Engineer: The target is an alpha/beta fold superfamily hydrolase from Pseudomonadota: MNKPQPHHLVIFSHGKESGPWGGKITRLAEVASTCGCDILSVDYQGMESAEQRITTCLDSIPEISGKLILVGSSMGAYVSIEVSQQVNPAGLFLLAPALGIPGYPNPSPKAVATSISVSHGWHDELIPAQVATNWAREHNATCHLYNDDHRLLNVIDQICVEFRYFLDSLLAV

The starting nanobody is: QVQLQESGGGLVQAGGSLRLSCAASGSSISNEAVGWYRQAPGKQREFVAISLKSRGAAAGSVKGRFTISRDNAKNTVYLQMNSLEPEDTAVYYCNVYRDNRNYWGQGTQVTVSA

Modelled complex:
Amino acid sequence: MNKPQPHHLVIFSHGKESGPWGGKITRLAEVASTCGCDILSVDYQGMESAEQRITTCLDSIPEISGKLILVGSSMGAYVSIEVSQQVNPAGLFLLAPALGIPGYPNPSPKAVATSISVSHGWHDELIPAQVATNWAREHNATCHLYNDDHRLLNVIDQICVEFRYFLDSLLAV
Amino acid sequence: QVQLQESGGGLVQAGGSLRLSCAASGSSISNEAVGWYRQAPGKQREFVAISLKSRGAAAGSVKGRFTISRDNAKNTVYLQMNSLEPEDTAVYYCNVYRDNRNYWGQGTQVTVSA
């Protein structure tokens, strides 16, 4: 039997008002693919609640033979954090995580991952940078702060460099 | 803005091959990720493959059987489907996401008989 199997898998979770192949995810998926990972970007469009998105992500995870990495932006980062509690991924790579938001099931969700990286903008008007840095410190996460806003579009090249390093470190023998 | 048209679907016996085309008009897709999805009756739409700028990637369930490619001069993305199984029966859609909008084609039916 020579059926290909997912080995290392990166799962992307997009934000509330974006889609599975927006600019940031497309850039990060290119990095993951170049590193030899399989990729899956879950389509959450039309799903209003974080709970629904968490369930959808969990139902989307296939059996794999290697390491699982979860990548999420904003609401998708929140989803990735919550999913991590059930799947214990090797890596959690978060962009502008939606923390401290009223109406989310858990304003300060606990992550479970071997390595955690947070990228956040100093000028994020939705999620104050202090919220992200406090969360990162509590989780012993690497935290990268950029001169950018919530969307992190001006620094995507730099984030891709950090993501490549993150993956190389996790996938090394 | 961009309009997508799938073609190449049809009826094929298990083990056979089909090549789907997604032709874009209205604007260039050379710098865009172009995806293939499929939806069987009564099921949710599922990811099949994505053509990124530098390479393609396929879902694990079809990896090794399906290959995605693009011809930027023709503004077209292709899905080569080999070793087809009855479980591959679905309507296949191509998609471009840009400027916070999804652009979907109308779909092309693929039917794989046992």

Analyst: All structures and binding effects here come from computer modelling, not from measurement.

Engineer: What does A33I do, in CDR1, numbering each chain sequentially?

Analyst: Predicted affinity is about the same. The binder's Ala33 only grazes target Thr26, while isoleucine reaches target Trp21. However, the pose shifts and the binder's Phe47 loses that tryptophan, so the changes may cancel. The starting design remains the parent.

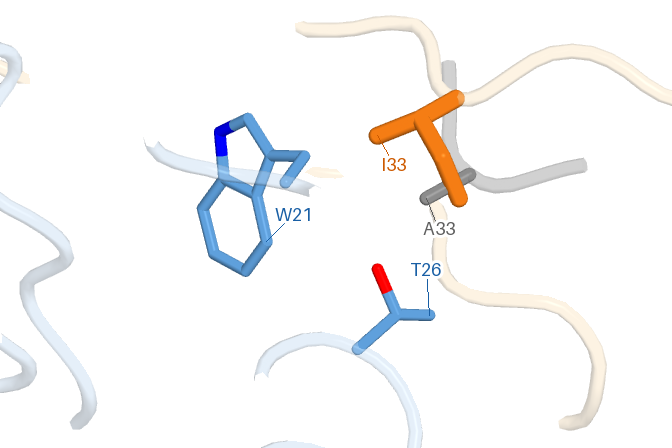
A33I beside target Trp21 and Thr26, with the old side chain gray, the new one orange and target residues blue. Here and below, any dashes link polar atoms that lie close in one sampled model; a bond that most other predictions lack is treated as absent in the text.

Engineer: How about L52Y+Y97W, in CDR2 and CDR3?

Analyst: Predicted affinity is lower, and the parent stays. Leu52 lies against target Ala29 and Glu30, while Tyr97 rests on target Gly19, Trp21 and Gly22 and hydrogen-bonds to the Gly19 backbone. The variant has no reliable pose. Extra bulk could be responsible, at either position.

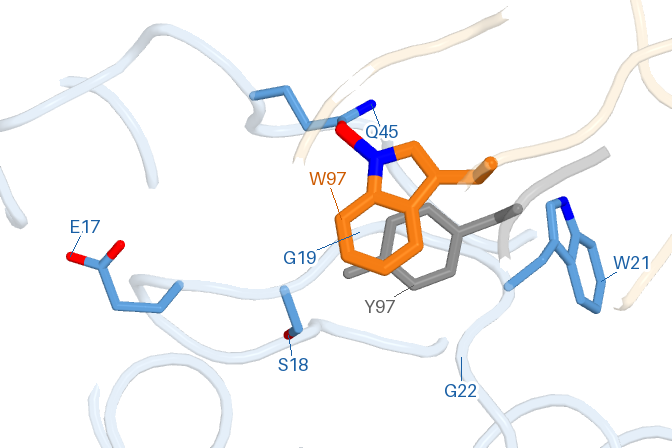
Y97W with target Glu17, Ser18, Gly19, Trp21, Gly22 and Gln45.

Engineer: And V34A, in CDR1?

Analyst: It brings a large predicted gain and becomes the parent. Neither valine nor alanine keeps steady contact with the target, but the binder's Ala33 and Leu52 now meet target Trp21, and its Tyr97 meets target Pro20. The smaller side chain may let neighbouring loops settle closer.

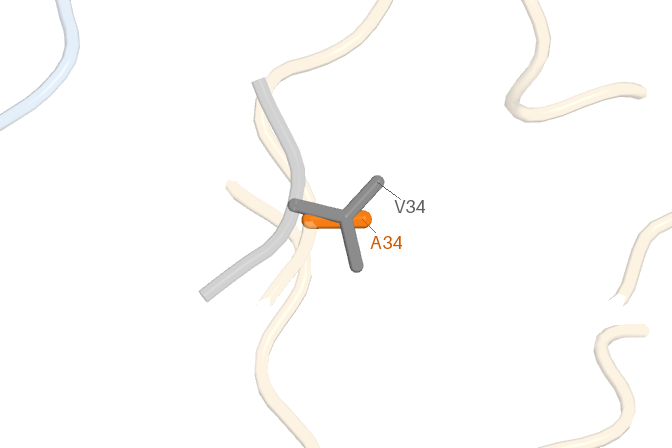
V34A, with no target residue near enough to draw.

Engineer: What happens with Y97L, in CDR3?

Analyst: Predicted affinity is far lower, so tyrosine stays. Its ring covers the target loop from Gly19 to Gly22, whereas the leucine variant cannot be placed with confidence. Leucine lacks the flat ring and the hydroxyl, and either could matter against a glycine-rich loop with exposed backbone.

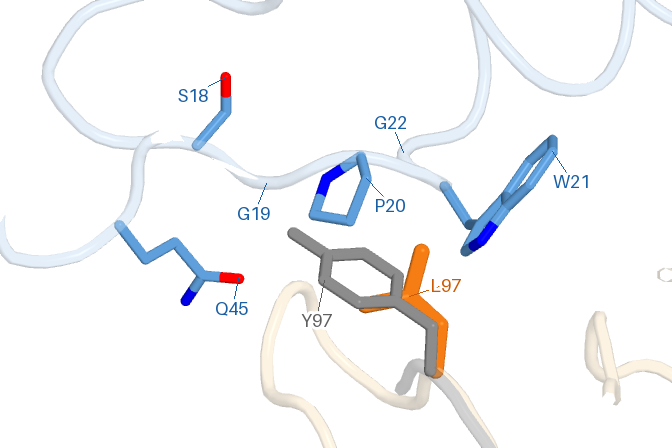
Y97L overlaid on the parent's pose, with target Ser18 through Gly22 and Gln45.

Engineer: What about R55A, in CDR2?

Analyst: Predicted affinity hardly moves, and the parent stands. Arginine hydrogen-bonds to target Ser33 and leans on it and Thr34 in the same helix. Alanine touches target Glu30 instead, and the binder's Tyr97 loses target Gly22. The arginine's contacts seem dispensable.

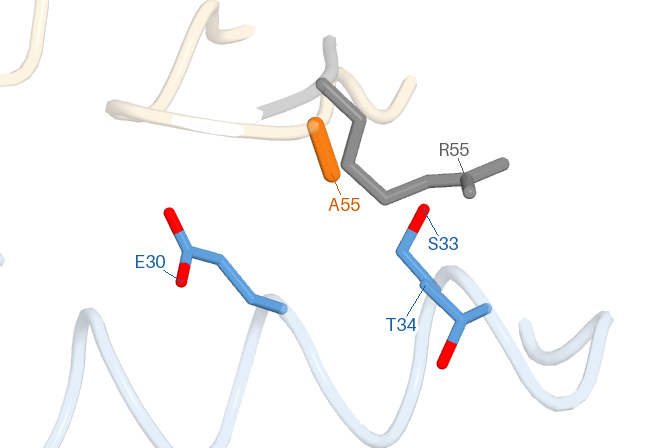
R55A with target Glu30, Ser33 and Thr34.

Engineer: How does N102D fare, in CDR3?

Analyst: That is a large predicted loss, so it is dropped. Asparagine hydrogen-bonds to target Asp43. Aspartate bonds to target Gln45 instead, and the binder's Tyr97 comes off target Pro20. Replacing a hydrogen-bond donor with a negative charge probably suits the acidic Asp43 poorly.

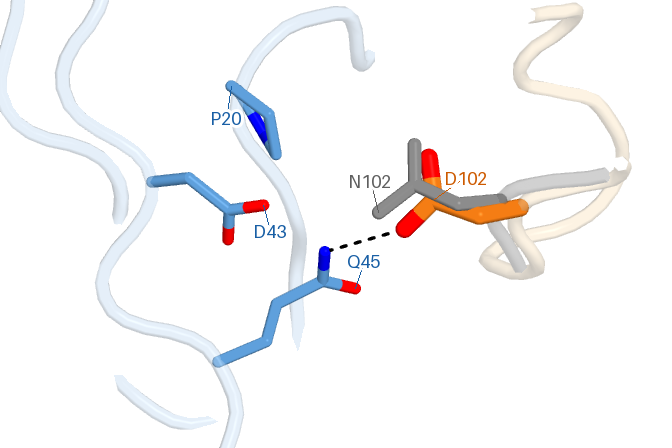
N102D with target Pro20, Asp43 and Gln45.

Engineer: What do A33P+S54R do, in CDR1 and CDR2?

Analyst: Predicted affinity is higher, making this the new parent. Proline keeps alanine's contact with target Trp21. Arginine preserves serine's backbone hydrogen bond to target Glu30 and replaces the side-chain bond with a salt bridge. It also lies against target Arg27, despite their like charges. The salt bridge may help, as may proline's rigidity, but this trial cannot separate them.

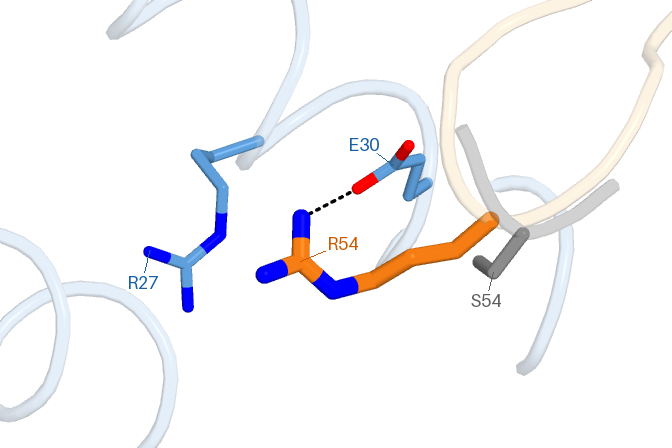
S54R with target Arg27 and Glu30.

Engineer: And G56P, in CDR2?

Analyst: There is no clear predicted change, so glycine stays. Both residues hydrogen-bond to target Ser33 through their backbone, which may explain the tolerance. Elsewhere, the binder's Asn100 loses contact with target Ser18.

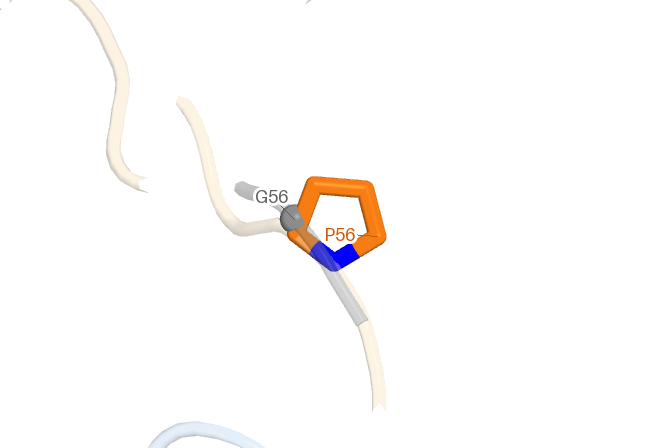
G56P, with no target residue close enough to show.

Engineer: What comes of P33A+Y97W, in CDR1 and CDR3?

Analyst: A predicted loss, and neither is kept. Position 33 touches target Trp21 either way. Tryptophan spreads further than tyrosine, reaching target Ser18 and Gln45, and hydrogen-bonds to the backbone of Trp21 rather than Gly19. Meanwhile the binder's Arg54 loses its salt bridge to target Glu30. Broader contact need not mean a better fit, though undoing the proline could also contribute.

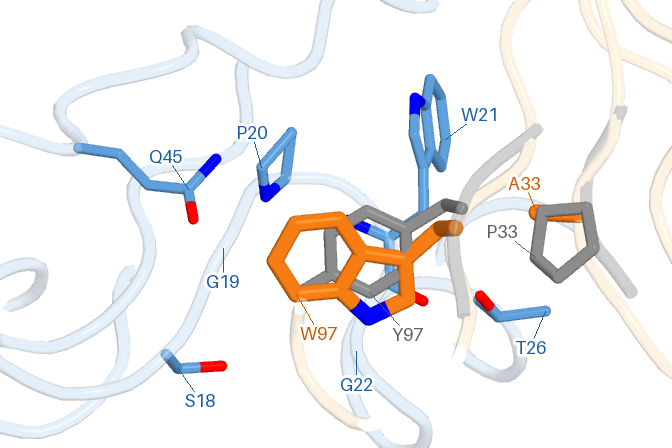
P33A+Y97W with target Ser18 through Gly22, Thr26 and Gln45.

Engineer: How about R54K+Y97N, in CDR2 and CDR3?

Analyst: Predicted affinity is lower, leaving the parent in place. Lysine keeps the positive charge but none of arginine's steady contacts with target Arg27 and Glu30. Asparagine touches target Trp21 and bonds to its backbone, but gives up tyrosine's hold on target Gly19 and Pro20. The pose shifts, and the blame cannot be divided between the mutations.

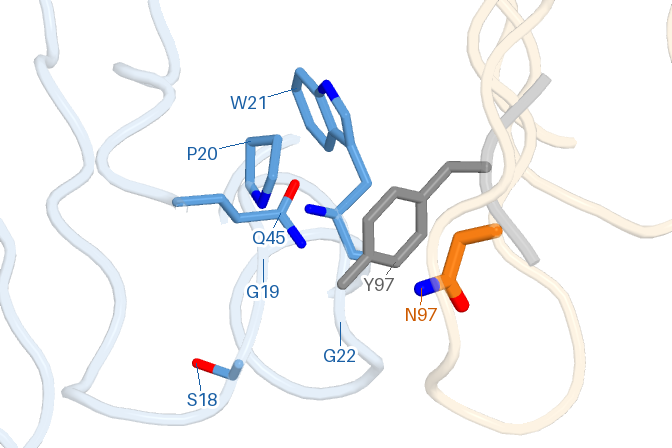
Y97N with target Ser18 through Gly22 and Gln45.

Engineer: What about I50Y+G56N, both in CDR2?

Analyst: Predicted affinity falls sharply, and the pair is discarded. In the parent, Ile50 sits against target Trp21 and the Gly56 backbone bonds to target Ser33. The variant yields no dependable pose. Tyrosine might crowd the tryptophan, but this trial alone cannot show that.

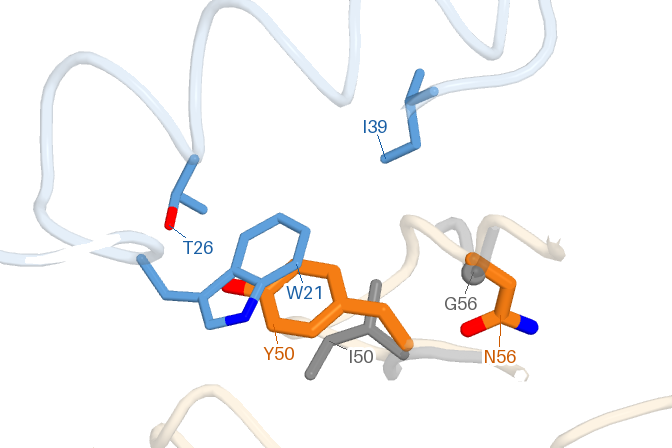
I50Y+G56N overlaid on the parent's pose, with target Trp21, Thr26 and Ile39.

Engineer: And I50F+L52G, in the same loop?

Analyst: The predicted loss is large, so the parent holds. Ile50 and Leu52 both press on target Trp21, and Leu52 also spans target Thr26, Ala29 and Glu30. With no trustworthy pose, I can only infer that glycine removes useful nonpolar packing, that phenylalanine fits badly, or both.

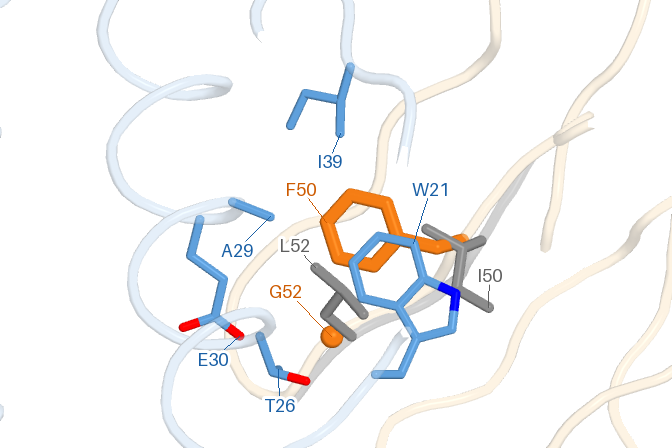
I50F+L52G with target Trp21, Thr26, Ala29, Glu30 and Ile39.

Engineer: What does A58L do, in CDR2?

Analyst: Predicted affinity is essentially level, and alanine stays. Either side chain merely brushes target Asp38 and Ile39, so the added bulk apparently finds nothing to fill.

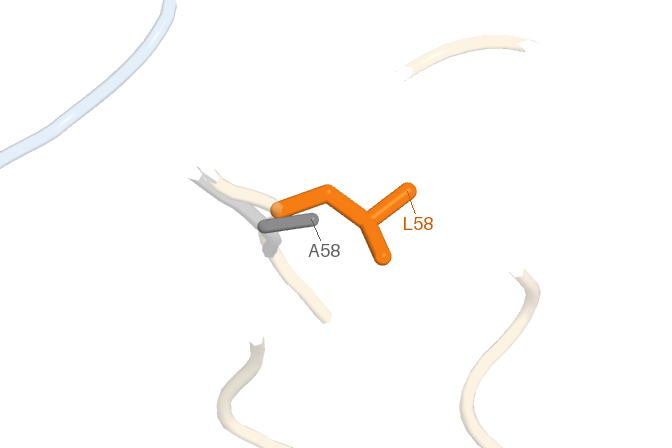
A58L, with no target residue near enough to draw.

Engineer: How do N31G+G56N fare, in CDR1 and CDR2?

Analyst: They give a predicted gain and become the parent. Position 31 has no steady target contact before or after, and Asn56 retains glycine's backbone bond to target Ser33, so the contacts do not explain the gain. Neither mutation can take sole credit. Still, asparagine is tolerated here, which points toward I50Y as the trouble in its earlier pairing.

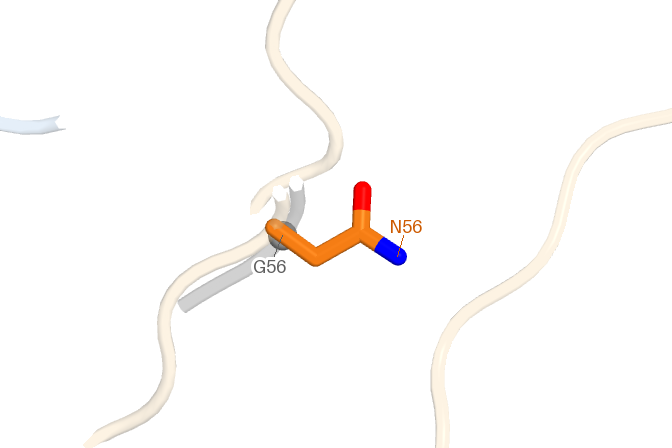
G56N, with no target residue close enough to show.

Engineer: What happens with Y97T, in CDR3?

Analyst: Predicted affinity is much lower, so tyrosine remains. Threonine touches only target Trp21, losing Gly19 and Pro20. The binder's Arg54, Arg55 and Asn56 also lose contacts along the target helix, despite new ones from its Pro33 and Tyr37. Threonine has a hydroxyl, but is probably too short to stand in for tyrosine.

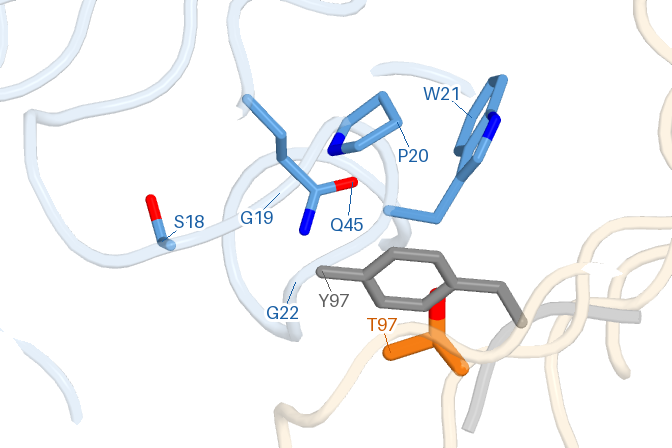
Y97T with target Ser18 through Gly22 and Gln45.

Engineer: And N102L, in CDR3?

Analyst: It causes a large predicted loss and is not kept. Asparagine hydrogen-bonds to target Asp43 and Gln45, while the leucine variant has no convincing pose. Leucine is similar in size but cannot make those bonds. Together with the aspartate result, that suggests this site prefers a neutral polar side chain.

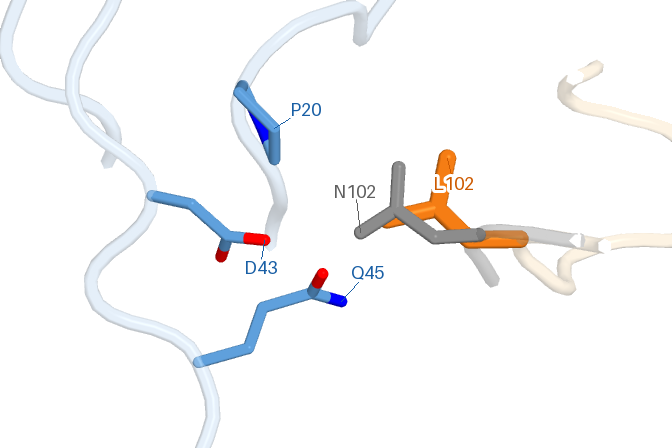
N102L overlaid on the parent's pose, with target Pro20, Asp43 and Gln45.

Engineer: Which design comes out best overall?

Analyst: The one carrying N31G+A33P+V34A+S54R+G56N, with a confidently modelled interface and far higher predicted affinity than the start: QVQLQESGGGLVQAGGSLRLSCAASGSSISGEPAGWYRQAPGKQREFVAISLKRRNAAAGSVKGRFTISRDNAKNTVYLQMNSLEPEDTAVYYCNVYRDNRNYWGQGTQVTVSA

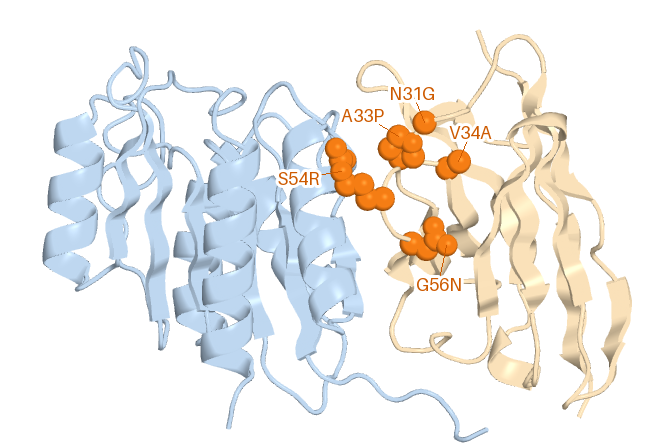
The final complex, with the target pale blue, the binder pale orange and side chains that differ from the start as orange spheres.

Engineer: What does this target want from a binder?

Analyst: The predictions favor close packing around target Trp21, supplied by the binder's Pro33, Phe47, Ile50, Leu52 and Tyr97, with a hydrogen bond from its Tyr37. They favor tyrosine at binder position 97, covering the loop and bonding to the backbone of target Gly19, and asparagine at 102, facing target Asp43 and Gln45. Alanine is preferred to valine at binder position 34, apparently indirectly.

Along the target helix, the favored design pairs Arg54 with target Glu30 and bonds to target Ser33 through the backbone of residue 56. Arg54, Pro33, Gly31 and Asn56 improve predicted affinity only as members of pairs, never having been tried alone. The framework's Lys63 forms a salt bridge with target Asp38, though its value is untested. Binder positions 55, 56 and 58 appear more forgiving.

The predictions argue against replacing the binder's Tyr97 or putting an acidic or nonpolar residue at 102. They also discourage aromatic rings at 50 and replacements for Leu52, although that evidence comes only from paired mutations.